# A minibinder for a bacterial ACT domain-containing protein

The starting design was a 67-residue minibinder that laid a strand and a helix against a bacterial ACT domain-containing protein.

Target sequence: MPIHKQLSVFLANRPGLLARVCSVLSESNVNVLALSVHDTVDTAVVRLVLDDPMKGLLLLEREDFHVTEQEVVVLGVDNRPGILARIAQHLGRADINIEYAYCTAGKNQTSGCIVLKTGEPERALECLREFEFG

Starting design: NRSLEDISEEQQQDVIDFARALVDLGQDPREVSANLIDDDGRLLSSFTVRIDPDDPSRLTPSARVVN

The two are predicted to dock like this:
Amino acid sequence: MPIHKQLSVFLANRPGLLARVCSVLSESNVNVLALSVHDTVDTAVVRLVLDDPMKGLLLLEREDFHVTEQEVVVLGVDNRPGILARIAQHLGRADINIEYAYCTAGKNQTSGCIVLKTGEPERALECLREFEFG
Amino acid sequence: NRSLEDISEEQQQDVIDFARALVDLGQDPREVSANLIDDDGRLLSSFTVRIDPDDPSRLTPSARVVN
């Protein structure tokens, strides 16, 4: 359950750009571990946790996408009811602020991950030690 | 390959409960989501809860199905 690099890709709100991002990565064998899309009026922000974030960054920048990096906490979790509520309870006891969160699973998998954006990633890891693997 | 069946009602409720718990803790979340991807990492579906910054008790759930 390491602190991981998230890539944020800034896209114009134009059809097909999300699919192009995914194709660039998959065609170069970079695996998406987690993904979320945050839409605004003029833009979309695609958040990506990749198995090879340095390669992903280089590929996307070569394709002229605007990309930034953030640190996030990534937990492997079972896809069971109530897991998110238990995570929130632990975070609340430690008074750790979460800016946003997303979870991701593969269609043929019973497990997935949750991504937490926080200004205190090392404290979050310690607080959530029991959730490292579900 | 119907994505709505892959993000179950239990999972949707878990996302809602998580967002509500964060708000109750006085945090300032913008959104919480659950996402399903295929083997190539393409988004198949998502369930998103947005939190109104002016009224955090108002959670707006929405679902997206990507073909």

The binder's first strand paired with the target backbone from A101 to K107, while its helix rested F18, L22 and L25 on a largely nonpolar surface. All structures and binding effects described here were computed, and none is an experimental finding. Each variant was compared with its parent sequence, the best design up to that point.

## 1. I37E

Binder I37, on the first strand, lay against target V32 and T104 and made backbone hydrogen bonds to A105 and K107. Mutating it to glutamate sharply reduced predicted engagement relative to the parent sequence. No reliable complex emerged, possibly because a charge was costly to bury there.

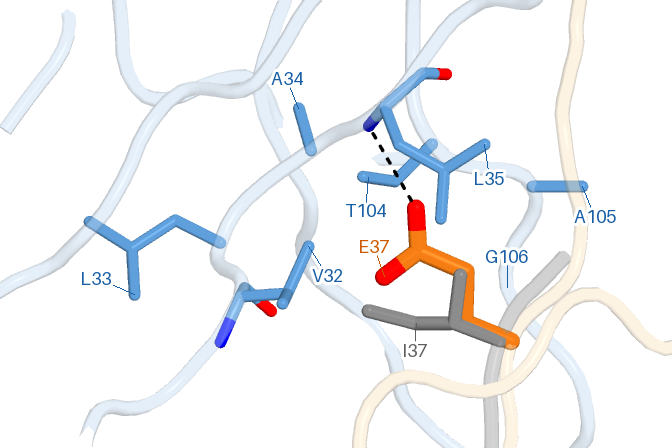
I37E is shown near target V32, L35 and T104, with the old side chain gray, the new one orange and target residues blue. These views use one predicted model apiece and draw its polar contacts as dashes; the discussion ignores those that don't recur across predictions.

## 2. A21I

Binder A21, on the helix, only grazed target A88. The modeled complex suggested that A21I tightened binding, and the mutation was carried forward. Isoleucine reached target A85, A88 and Q89, probably filling space between the helices that alanine had left open.

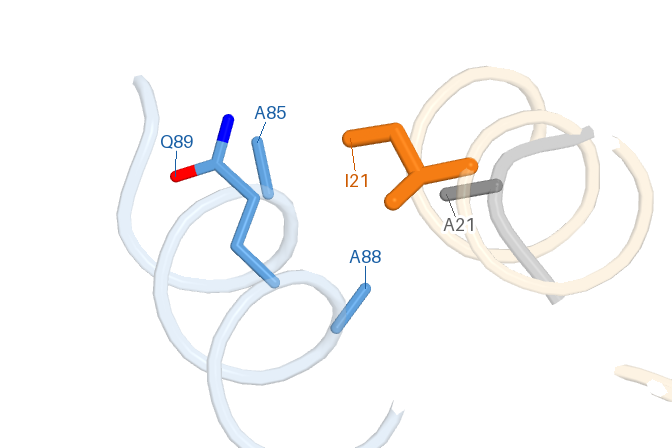
A21I is shown beside target A85, A88 and Q89.

## 3. D14A, I37L and R42N

Binder D14 touched target L84, I37 met target T104, and loop residue R42 contacted target C22 and hydrogen-bonded to S23. In prediction, the triple variant performed on par with the parent sequence, which was retained. L37 kept the backbone bonds and reached target L35, while A14 and N42 made only faint contact. Gains and losses may have canceled.

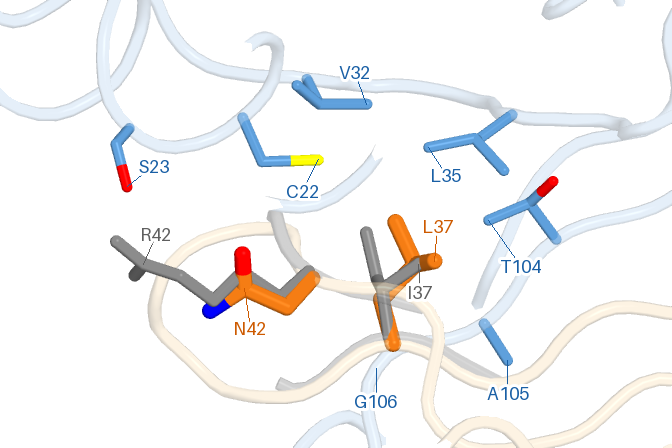
I37L and R42N are shown with target C22, S23, L35 and T104.

## 4. Q27I

Binder Q27, in the loop after the helix, hydrogen-bonded to the backbone of target I96 and I98. The Q27I variant was predicted to match the parent sequence and was not kept. Isoleucine settled against target L91, I96, N97 and I98, so nonpolar contact apparently made up for the lost bonds.

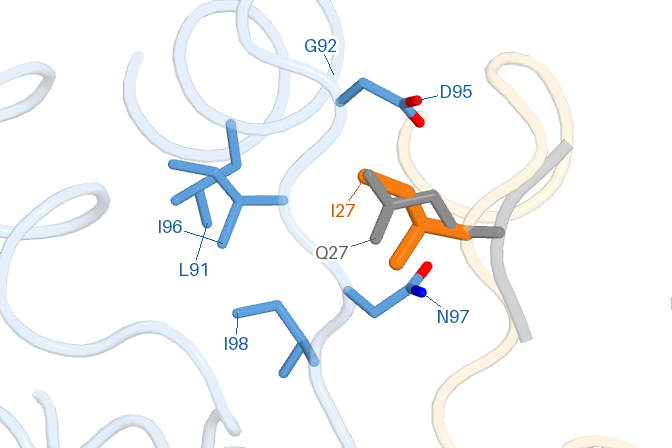
Q27I is shown among target L91, I96, N97 and I98.

## 5. D14N

Binder D14 leaned from the helix onto target L84. D14N improved predicted engagement and joined the parent sequence. Asparagine only brushed L84, while binder F18 gained contact with target I114. These small shifts did not clearly explain the improvement.

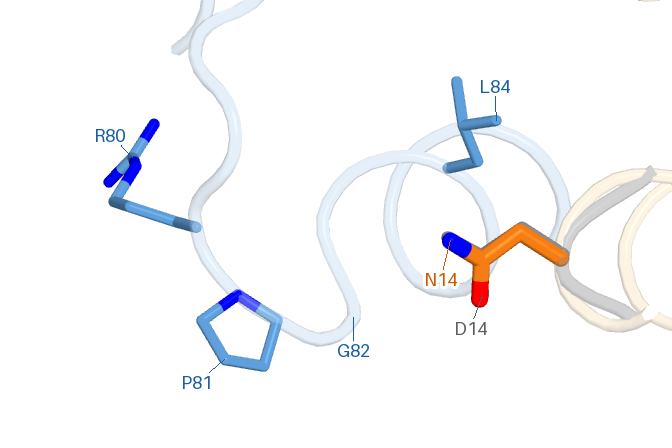
D14N is shown near target R80, P81, G82 and L84.

## 6. I21V, D38K and L44V

Binder I21 covered target A85, A88 and Q89, while L44 on the second strand and, faintly, loop residue D38 touched target K107. Modeling suggested that the three mutations together loosened binding. V21 kept its partners, but K38 and V44 had no lasting ones, and binder I37 lost its backbone bond to target A105. Disruption around target K107 was a plausible cause, though no mutation was isolated.

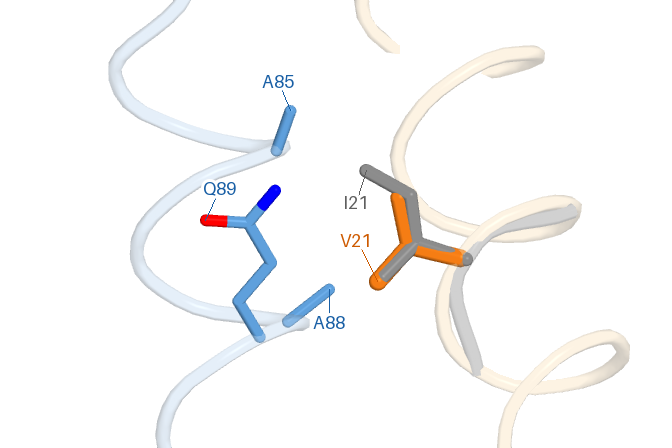
I21V is shown beside target A85, A88 and Q89.

## 7. D40S

Binder D40, in a loop, skimmed target S26. The D40S variant performed about as well as the parent sequence in prediction and was set aside. Serine made equally slight contact, suggesting a peripheral position.

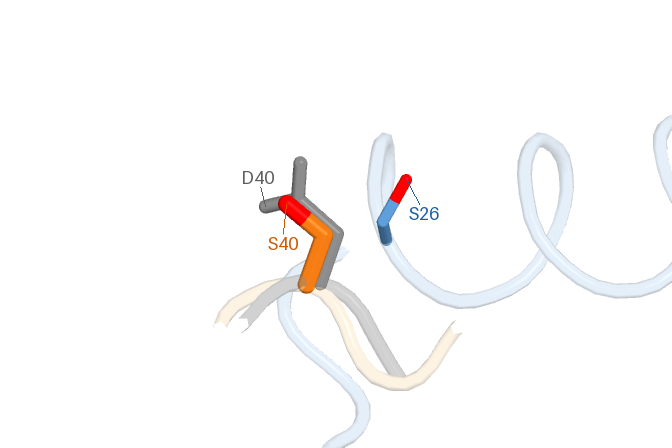
D40S is shown next to target S26.

## 8. E31K

Binder E31, on the first strand, formed a salt bridge with target R47, a hydrogen bond with H38 and a backbone bond with A101. The E31K variant was predicted to perform far worse than the parent sequence. Lysine kept the backbone bond but lay against target Y100, losing both side-chain bonds. Repulsion from R47 probably added to the cost.

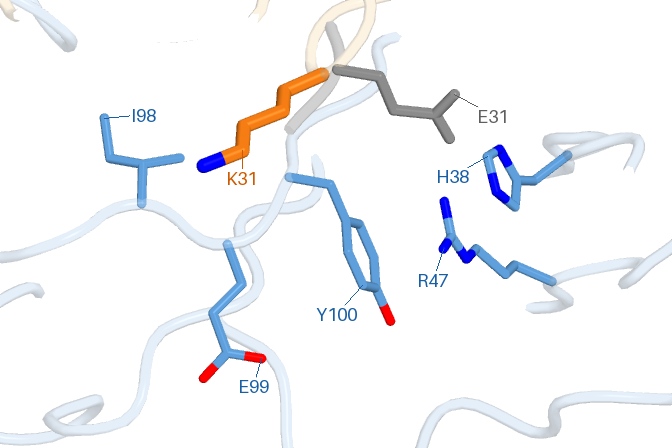
E31K is shown with target H38, R47 and Y100.

## 9. P29R

Binder P29, in the loop before the first strand, lightly touched target I98 and E99. The predicted effect of P29R was a large drop in engagement. Arginine only grazed E99, and binder F18 lost target I87 while binder L22 lost target A88 and I98. Proline's rigidity may have helped to seat the helix.

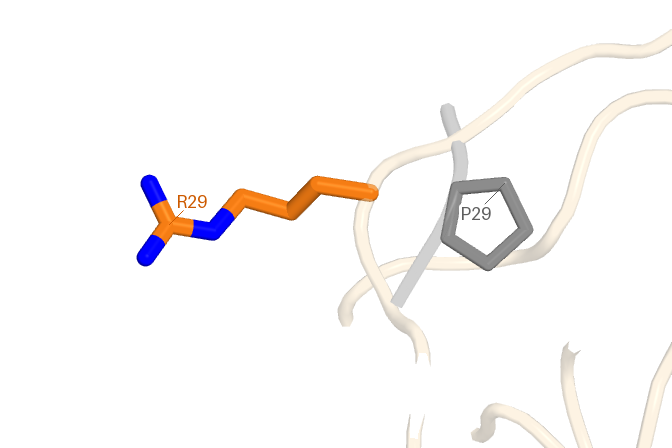
P29R is shown with the old binder laid onto the new pose.

## 10. Q11I

Binder Q11, on the helix, by now made only glancing contact with target L84 and C103. The modeled complex suggested that Q11I left binding essentially unchanged, so the parent sequence stood. Isoleucine found no consistent partner, implying that this position contributed little.

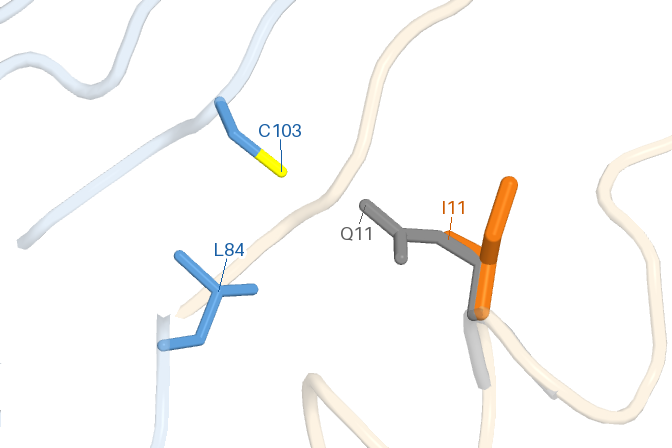
Q11I is shown near target L84 and C103.

## 11. Q27L, E31N and N35L

Binder Q27 bonded to the target backbone at I96 through I98, E31 engaged target H38 and R47, and strand residue N35 bonded to the backbone of target L35 and C103. In prediction, this variant performed far worse than the parent sequence. It could not be placed with confidence, perhaps because too many polar anchors were altered at once.

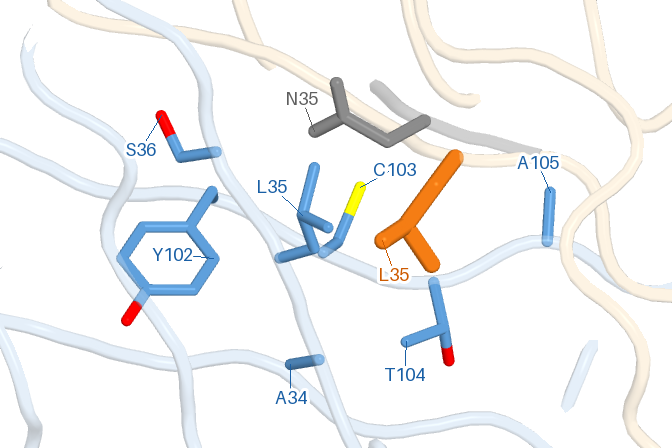
N35L is shown among target L35, S36 and C103.

## 12. E31R

Binder E31 paired its carboxylate with target H38 and R47. The E31R variant was predicted to fall far below the parent sequence. Like lysine, arginine gave up both partners and rested on target Y100, supporting the inference that this site preferred a negative charge.

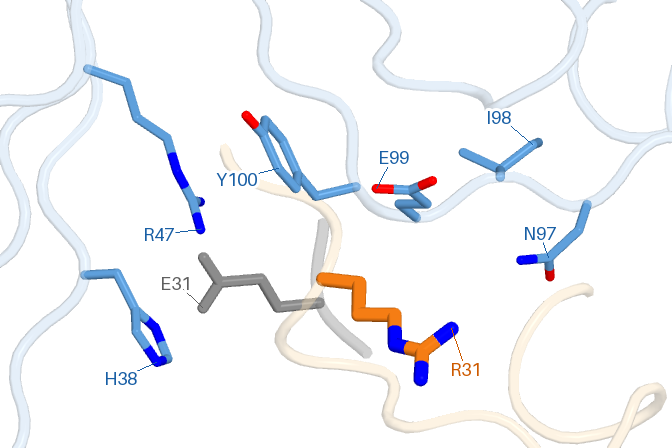
E31R is shown with target H38, R47 and Y100.

## 13. N35Y

The side chain of binder N35 bridged the backbones of target L35 and C103 and touched S36. N35Y greatly reduced predicted engagement. Tyrosine contacted target L35, S36, V37 and Y102, hydrogen-bonding to S36 and the V37 backbone, but the bridge was gone. A bulky ring apparently could not replace the small amide, despite its new contacts.

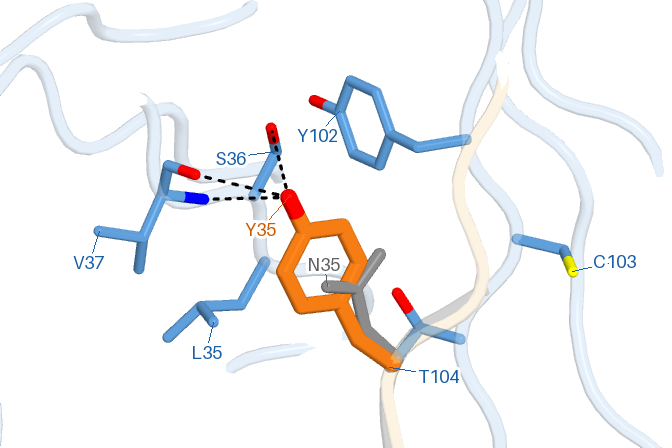
N35Y is shown among target L35, S36, V37 and Y102.

## 14. Q11M, P29R and S33M

Binder Q11 and P29 touched the target lightly, whereas strand residue S33 made backbone bonds with target A101 and C103. Modeling suggested that these mutations loosened binding severely, and it gave no dependable placement. P29R had been very damaging alone and may have sufficed, so neither methionine could be judged.

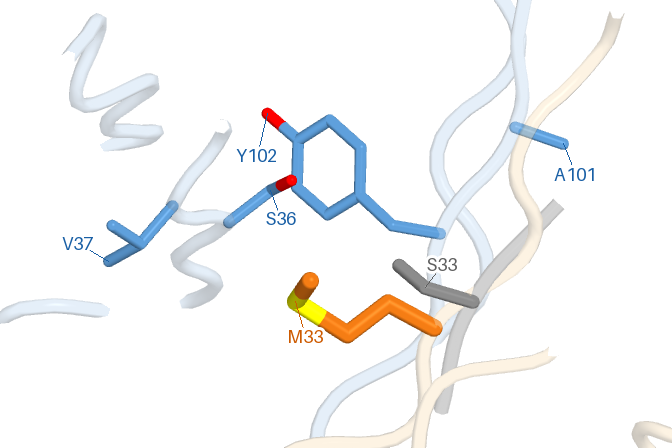
S33M is shown near target S36, V37, A101 and Y102.

## 15. L4D, Q27N and D28T

Among these binder loop residues, L4 had no stable target contact, Q27 bonded to the target backbone at I96 through I98, and D28 brushed target N97 and I98. The variant performed better in prediction and became the parent sequence. D4 grazed target K107, N27 kept the bonds to I96 and I98, and T28 remained marginal. Attraction between D4 and K107 may have helped, but the gain could be credited only to the group.

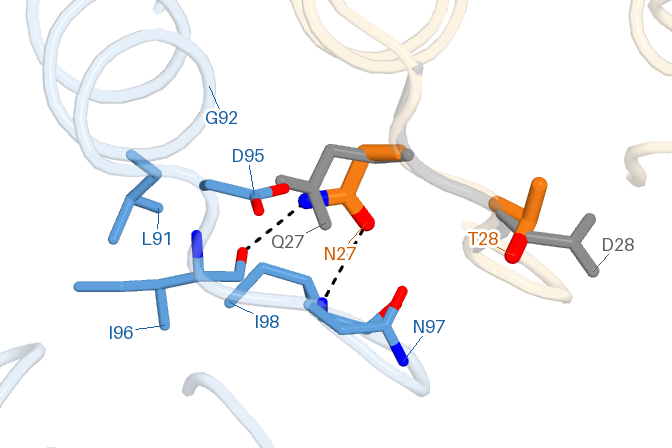
Q27N and D28T are shown beside target I96, N97 and I98.

## 16. Q11R, N27Q and V66A

Binder Q11 skimmed target L84 and C103, N27 bonded to the backbone of target I96 and I98, and V66, near the binder's end, had no regular partner. The variant was predicted to perform on par with the parent sequence and was not adopted. R11 brushed target C103 through A105, Q27 kept the bonds, and A66 stayed free. Either amide seemed adequate at position 27.

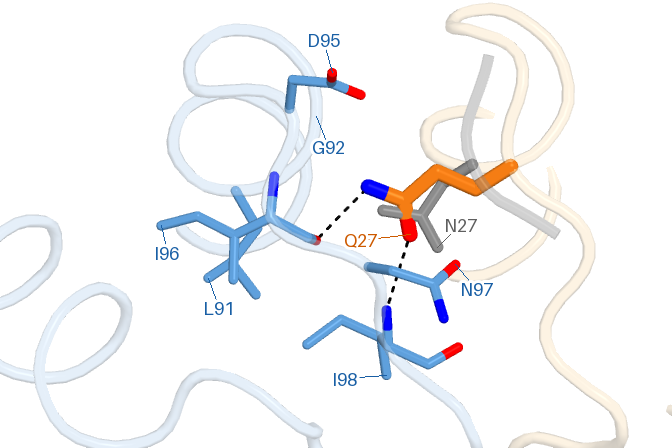
N27Q is shown beside target I96, N97 and I98.

## 17. D40E

Binder D40 lay just within reach of target S26. With D40E, predicted engagement was comparable to that of the parent sequence, which was retained. The longer acid still only grazed S26, consistent with the tolerance for serine.

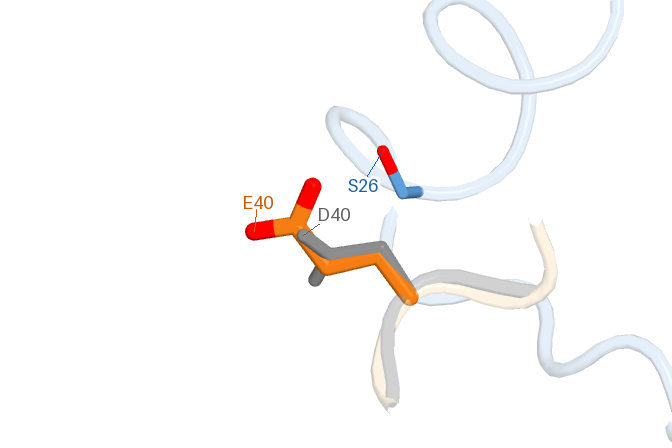
D40E is shown next to target S26.

## 18. L22F

Binder L22, on the helix, nestled against target A88 and I98. The modeled complex suggested that L22F loosened binding. Phenylalanine also reached target L91, but binder F18 lost target I87, so the larger ring may have unsettled its neighbor.

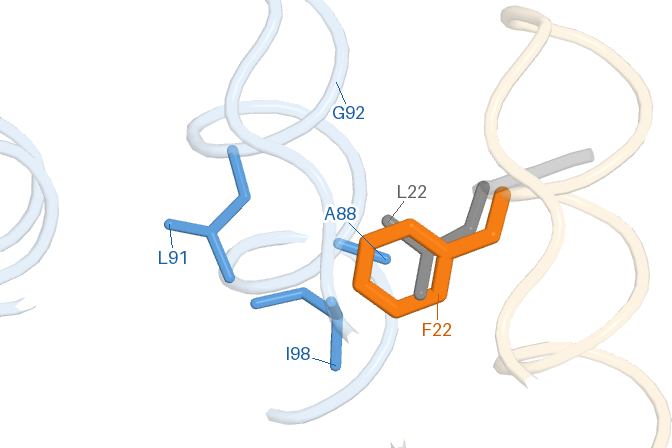
L22F is shown among target A88, L91, G92 and I98.

## The resulting design

The highest-ranked design carried L4D, D14N, A21I, Q27N and D28T. It was predicted to engage the target far better than the starting design, through a confidently modeled interface.

Final sequence: NRSDEDISEEQQQNVIDFARILVDLGNTPREVSANLIDDDGRLLSSFTVRIDPDDPSRLTPSARVVN

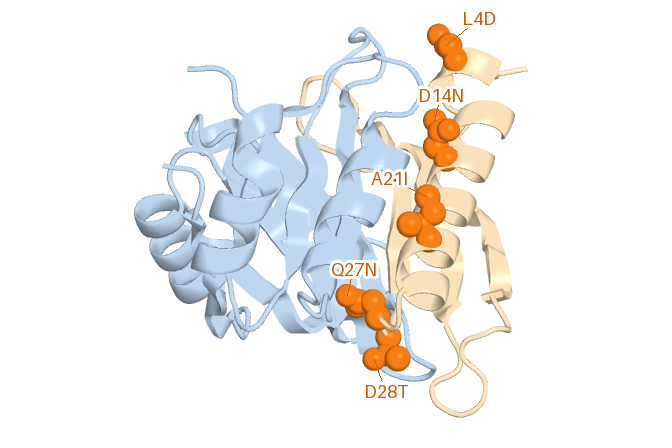
The final complex is shown with the target pale blue, the binder pale orange and side chains that differ from the start as orange spheres.

## What the target wanted from a binder

The predictions favored a binder strand paired with the target backbone from A101 to K107. Along it, they preferred an acid at position 31 facing target H38 and R47, a small amide at 35, and an aliphatic side chain at 37. On the binder helix, F18, I21 and L22 formed a nonpolar face around target A88, and asparagine was preferred to aspartate at 14. The connecting loop favored proline at 29 and accepted an amide or isoleucine at 27, while binder positions 11 and 40 tolerated change.

The predictions argued against a positive charge at binder position 31, an acid at 37, arginine at 29 and aromatic bulk at 22 or 35. More tentatively, they favored preserving the contacts around target K107.